Scientist: The surface our binder covers combines an exposed strand with a largely hydrophobic patch between helices. It belongs to TFB5, a subunit of general transcription and DNA repair factor IIH from placental mammals.

The target sequence is: MVSVLKGVPIECDPAMRQFLLYMSESSALGKKFILQDIDDTHVFVISELVNVLQERVGELVDQNAFFLTQK

The starting minibinder, our first baseline, is: PIIYLNNGARSPRERAGIYLELLRDAEGADSPDYRSLSRVYRLLDIDRDGAREALRRYREATPNPAPAVQVLADVLERVLNN

Predicted starting complex, target first:
Amino acid sequence: MVSVLKGVPIECDPAMRQFLLYMSESSALGKKFILQDIDDTHVFVISELVNVLQERVGELVDQNAFFLTQK
Amino acid sequence: PIIYLNNGARSPRERAGIYLELLRDAEGADSPDYRSLSRVYRLLDIDRDGAREALRRYREATPNPAPAVQVLADVLERVLNN
Repeated sequence: MVSVLKGVPIECDPAMRQFLLYMSESSALGKKFILQDIDDTHVFVISELVNVLQERVGELVDQNAFFLTQK
Repeated sequence: PIIYLNNGARSPRERAGIYLELLRDAEGADSPDYRSLSRVYRLLDIDRDGAREALRRYREATPNPAPAVQVLADVLERVLNN
């Protein structure tokens, strides 16, 4: 039987792209999640992990924003 | 639909914090890169000269880091040069 992986394109700055690639290669989310490296600002991510990735990055961004306002 | 994972409007200090946590996700809290660069980050507010020296020694010891690690080290240097 053939399974089909569904991908979602993600736009990110080049620095963030490097971290996404590194996380995928190191299986930070339990498996490799980048299906295709498109260009300097885009990657294709398996759809099942897109929401997890968005939540993790959003969590970190929110933590930094809160930290800065408390300074 | 395109999903956006950008932190482009964030300061170098904010970006360093985000990237450091992503590095921890990738390598674990006990990795040499994470331990060294997290120390630099913590020293930014405590001992800025110490942070500068710690980063200098890290770069000297780690001439060819992974691209993501290089990005983090460069961002930390930008914070220190402000």

Colleague: The structures and outcomes we discuss are computed predictions, plausible but unverified by measurement.

Scientist: For binding to the target, is the E14S, L22V, A66L mutant an upgrade or a downgrade?

Colleague: A large predicted downgrade. In the baseline's first helix, Leu22 nestles among the target's Met16, Phe19, Met23 and Leu60, and Glu14 meets target Leu68. The binder's loop residue Ala66 touches target Tyr22. Valine may be too short to replace that leucine, but the mutant has no reliable docked structure to confirm it.

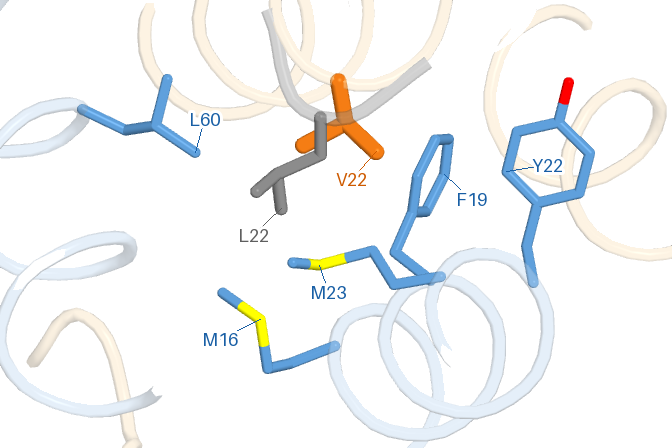
L22V, with the old side chain gray, the new one orange, and target residues including Met16, Phe19, Met23 and Leu60 blue. Here and below, any dashes link polar atoms that lie close in one sampled model; some don't hold up in repeat predictions, and the text doesn't count them.

Scientist: What happens to affinity when I3Q, R10L and A26Y are introduced?

Colleague: Predicted affinity falls sharply, and no convincing complex emerges. Binder Ile3 normally lies against the target's Val8 and Gln54, Arg10 against its Val61, and Ala26 against its Tyr22 and Met23. Glutamine may weaken a greasy contact, or tyrosine may crowd a space that suits alanine.

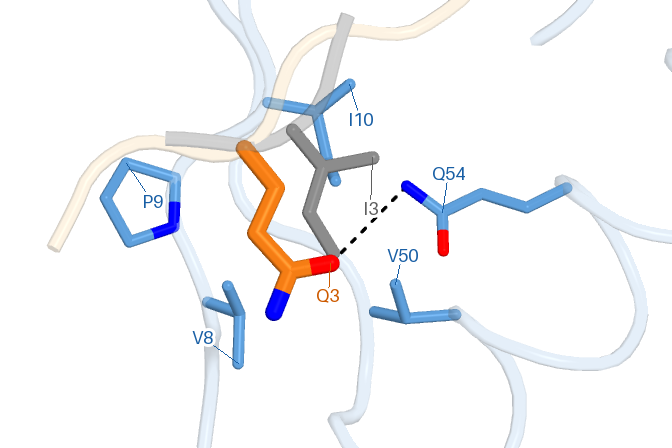
I3Q beside the target's Val8, Pro9, Ile10, Val50 and Gln54.

Scientist: Does the L5V, R10F mutant bind more poorly than the baseline, or not?

Colleague: Yes, far more poorly in the prediction, which cannot place it with confidence. Leu5, in the binder's opening loop, makes a backbone hydrogen bond with target Glu11 and reaches the target's Ile10, Leu53, Gln54 and Val57. Valine might fall short of them, though phenylalanine replacing a charged residue could also be responsible.

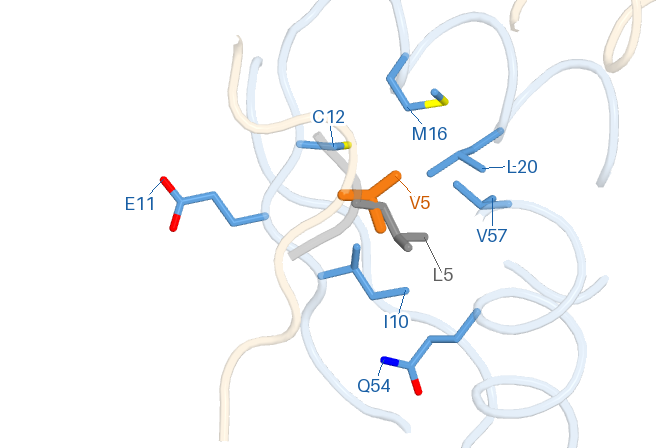
L5V with target residues including Ile10, Glu11, Gln54 and Val57.

Scientist: Do Y4R and V71I make the binder stickier?

Colleague: No, it is modelled as about equally sticky, so the baseline stays. Arginine leans on target Glu11 as tyrosine does. In the binder's fourth helix, isoleucine meets the same target residues as valine: Ala15, Gln18 and Phe19. Binder Ile3 loses its backbone hydrogen bond with target Pro9, with no evident net cost.

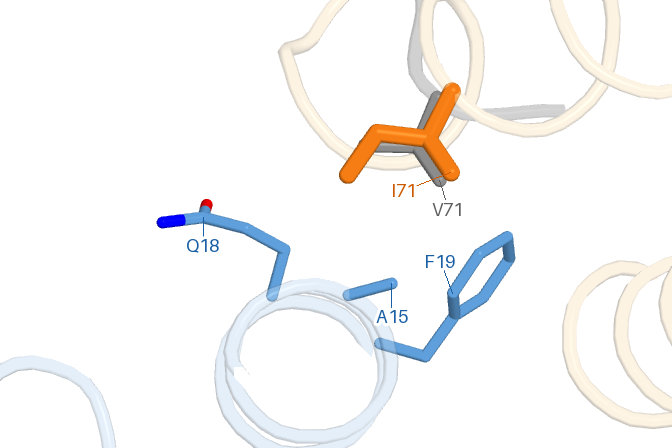
V71I beside the target's Ala15, Gln18 and Phe19.

Scientist: Is I18M with A26L and A68S an upgrade or a downgrade?

Colleague: A steep downgrade in computed binding, with no dependable placement. In the baseline, Ile18 covers the target's Leu60 and Val61, while Ala68 fits against its Gln18, Phe19 and Tyr22. Flexible methionine and polar serine may suit these mostly nonpolar sites less well, and leucine may overfill binder position 26.

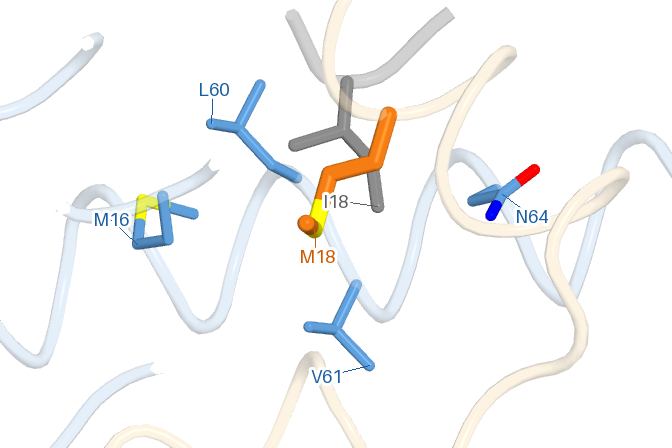
I18M near the target's Met16, Leu60, Val61 and Asn64.

Scientist: How does affinity respond to L5K, E21D and L23K?

Colleague: It is expected to plunge, and the binding arrangement becomes uncertain. Binder Leu5 loses its hydrophobic character, as does Leu23, which normally rests on target Tyr22. Burying lysine's charge is costly, a likely explanation. Aspartate also shortens the side chain that reaches target Leu60.

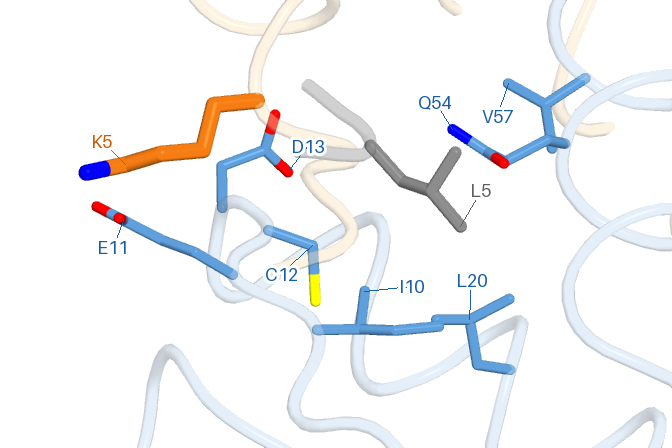
L5K overlaid on the baseline's pose, near target residues including Ile10, Gln54 and Val57.

Scientist: Would you say the Y4I, E14D, A26Y mutant binds more poorly than the baseline, or otherwise?

Colleague: Much more poorly, by prediction. The original residues touch the target's Glu11, Leu68, and Tyr22 with Met23, respectively, but no trustworthy complex shows what their replacements do. Every mutant so far with a bulky residue at binder position 26 fares badly, which suggests crowding without isolating it.

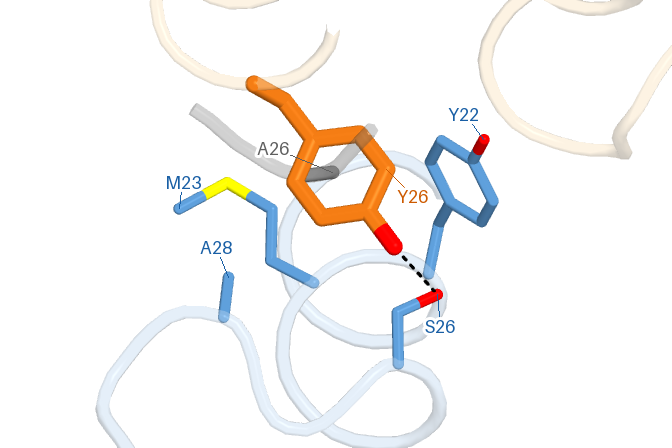
A26Y beside the target's Tyr22, Met23, Ser26 and Ala28.

Scientist: Does pairing Y4P with V71I make the binder stickier?

Colleague: Yes, it is predicted to be stickier, and becomes the baseline. Ile71 keeps valine's partners, while Pro4 only grazes target Glu11. Its neighbors gain contacts: binder Ile2 with target His42, Ile3 with target Ile10, and Leu5 with target Leu20. Since V71I with Y4R brings no gain, proline makes the difference between these mutants, perhaps by holding the loop in a suitable shape.

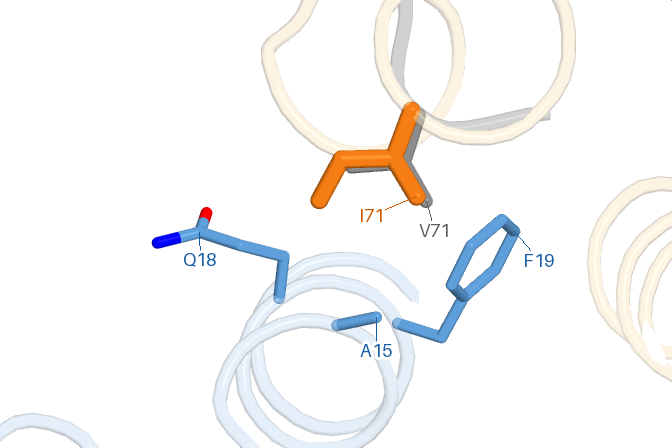
V71I with the target's Ala15, Gln18 and Phe19.

Scientist: Is the I18F, L20F, L72D mutant an upgrade or a downgrade?

Colleague: A major downgrade as modelled, without a credible bound position. Phenylalanine may be too large where binder Ile18 meets the target's Leu60 and Val61. Binder Leu20 has no consistent target contact and Leu72 just brushes target Phe19, so changing them could instead disturb the binder's own fold.

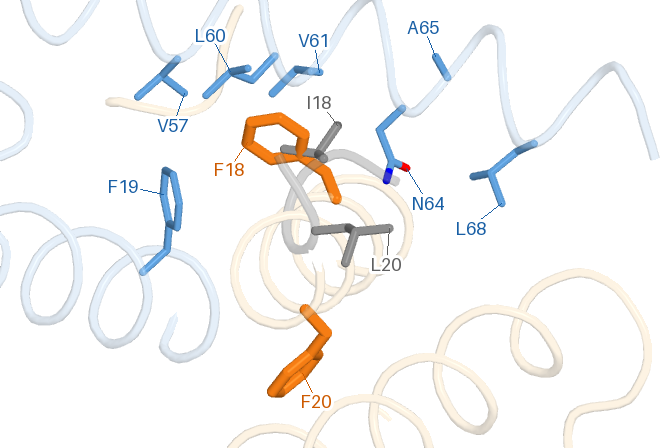
I18F and L20F, with target residues including Phe19, Leu60 and Val61.

Scientist: What happens to affinity with E27W and V69W?

Colleague: Computed affinity drops heavily, and the docking is unresolved. The binder's Glu27 and Val69 both lie against target Tyr22, and the glutamate also hydrogen bonds to it. Two tryptophans probably crowd that ring, and neither can accept a hydrogen bond as a carboxylate does.

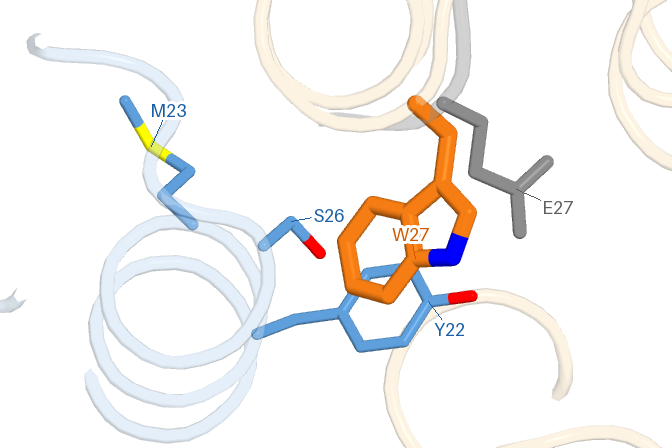
E27W overlaid on the baseline's pose, beside the target's Tyr22, Met23 and Ser26.

Scientist: Does the I3V, E14S, I18V mutant bind more poorly than the baseline, or not?

Colleague: No, it is predicted to bind more strongly, and all three changes carry forward. Where binder Glu14 only skims the target, Ser14 hydrogen bonds to the backbone of target Asn64 and touches its Leu68. Val18 keeps the target's Leu60 and Val61 and adds Asn64. Smaller side chains may let the helices settle together. Binder Val3 retains its backbone bonds but gives up the target's Ile10 and Gln54, while Leu5 trades target Leu53 for Met16.

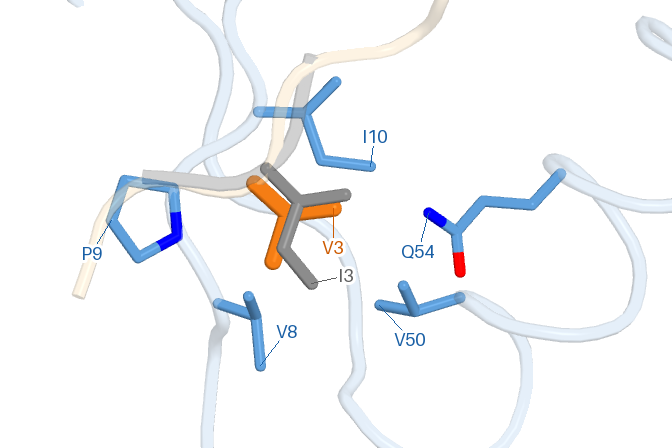
I3V near the target's Val8, Pro9, Ile10, Val50 and Gln54.

Scientist: Do the reversals V3I and I71V make it stickier?

Colleague: No, about equally sticky in the prediction, so the baseline keeps Val3 and Ile71. Binder Ile3 regains target Ile10, Leu5 regains target Leu53, and position 71 keeps its partners. Both sites seem to accept either residue, suggesting that the previous gain comes from E14S, I18V or both.

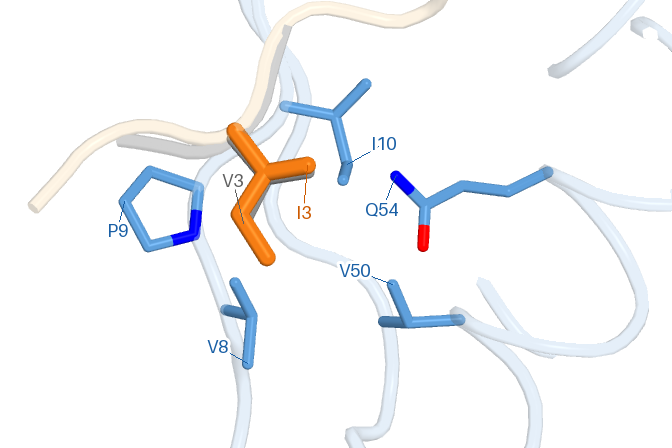
V3I beside the target's Val8, Pro9, Ile10, Val50 and Gln54.

Scientist: Is L5I with A26S and A66P an upgrade or a downgrade?

Colleague: A predicted upgrade, and the new baseline. Binder Ile5 keeps the target's Ile10, Gln54 and Val57, exchanging Cys12, Met16 and Leu20 for Leu53. Next door, binder Asn6 now touches target Cys12 and hydrogen bonds to the backbone of its Asp13. Binder Ser26 leaves target Met23 but bonds through its backbone to the target's own Ser26. Pro66 stays on target Tyr22, possibly stiffening the binder's loop. The added hydrogen bonds may help, but no single change can take the credit.

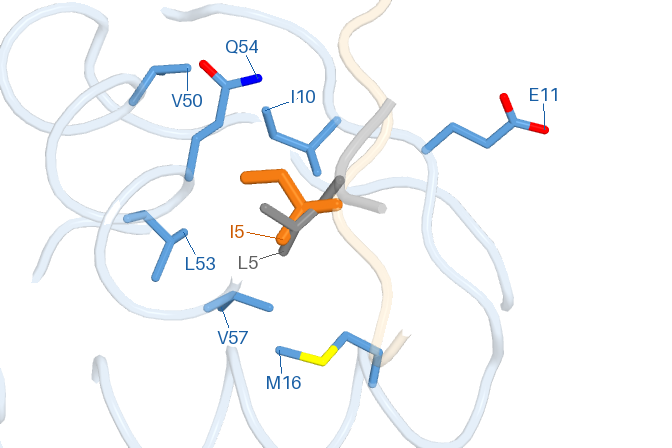
L5I among target residues including Ile10, Leu53, Gln54 and Val57.

Scientist: What do V18I, D25E and A68P do to affinity?

Colleague: Modelled affinity falls a long way. Binder Ile18 loses target Leu60, and Asn6 loses its hold on the target's Cys12 and Asp13, touching Met16 instead. Yet Glu25 preserves the salt bridge to target Arg56, and Pro68 keeps alanine's partners. The binder may shift subtly, but these contacts hardly explain so large a fall.

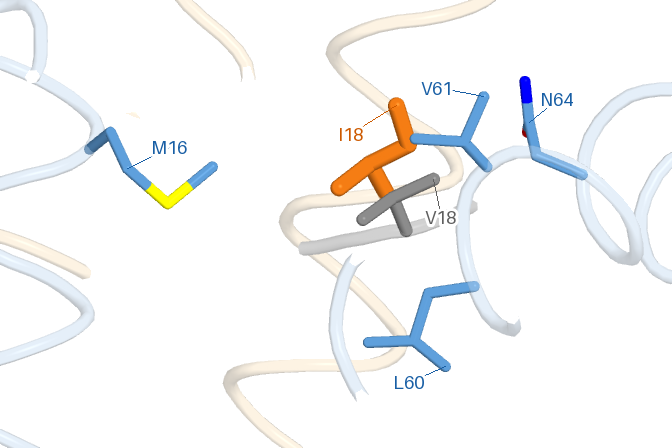
V18I near the target's Met16, Leu60, Val61 and Asn64.

Scientist: In your opinion, is binding poorer with E21R, V69L and L72F, or not?

Colleague: Yes, it is expected to be far poorer. Binder Arg21 touches target Leu60 as glutamate does, and position 72 remains marginal. However, Leu69 nearly loses valine's contact with target Tyr22, and the hydrogen bond between the two chains' Ser26 residues disappears. Reversing a charge near target Arg56 might contribute too.

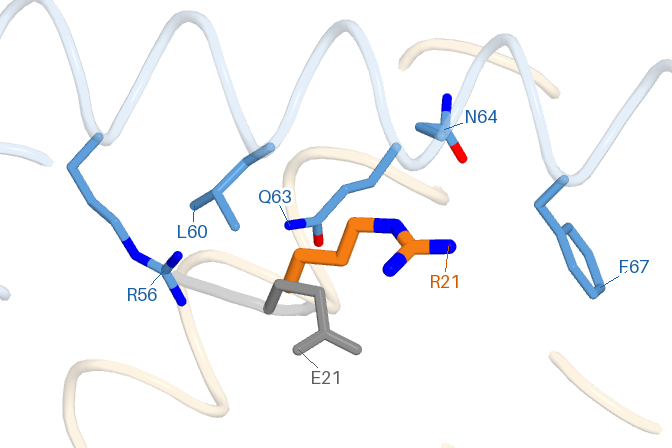
E21R with target residues including Arg56, Leu60 and Asn64.

Scientist: Do L22P and P66D make the binder stickier?

Colleague: No, it is predicted to be much less sticky, with no settled way of docking. Proline removes the leucine that fills the patch around target Phe19 and probably distorts the binder's first helix. Aspartate puts a charge where the binder's Pro66 rests on target Tyr22.

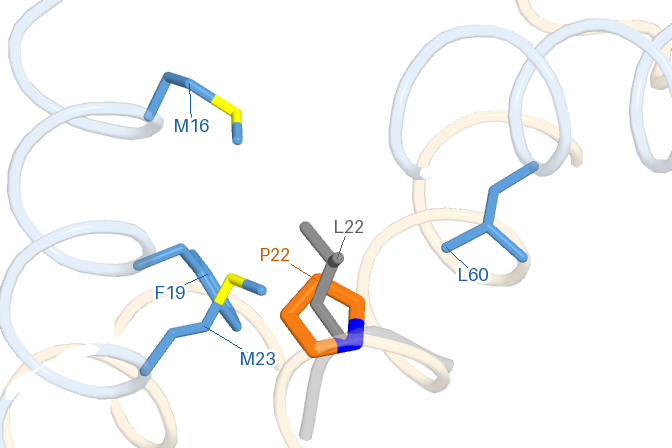
L22P overlaid on the baseline's pose, among the target's Met16, Phe19, Met23 and Leu60.

Scientist: Which design comes out best overall?

Colleague: The one carrying I3V, Y4P, L5I, E14S, I18V, A26S, A66P and V71I. It is predicted to bind far better than the start, with a confidently modelled interface.

Its sequence is: PIVPINNGARSPRSRAGVYLELLRDSEGADSPDYRSLSRVYRLLDIDRDGAREALRRYREATPNPPPAVQILADVLERVLNN

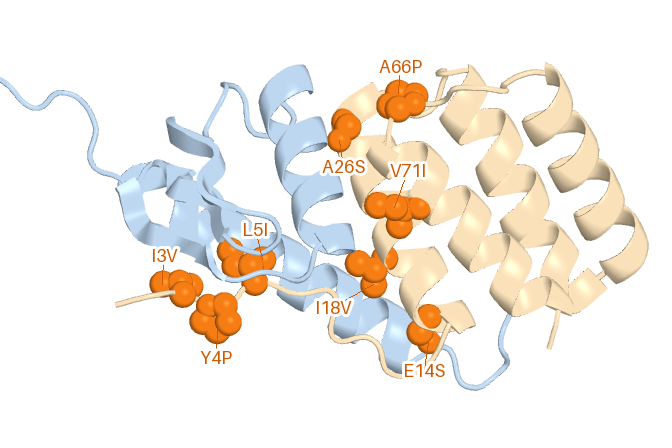
The whole final complex, with the target pale blue, the binder pale orange, and side chains that differ from the start as orange spheres.

Scientist: So what does this target want from a binder?

Colleague: The predictions favor an opening loop whose backbone pairs with the target's Pro9 and Glu11, with valine or isoleucine at binder position 3, proline at 4 and isoleucine at 5. In the binder's first helix, they favor Leu22 in the hydrophobic center and compact residues at 14, 18 and 26. Polar links run from binder Ser14 to target Asn64, Asp25 to target Arg56, and Glu27 to target Tyr22. The binder's nonpolar Pro66, Ala68, Val69 and Ile71 cover the target helix from Ala15 to Tyr22.

They disfavor charge at binder positions 5, 23 and 66, bulk at 18, 26 and 69, and a shorter or helix-breaking residue at 22. Because the changes come in groups, these preferences are inferences, firmer for the combinations than for any single residue.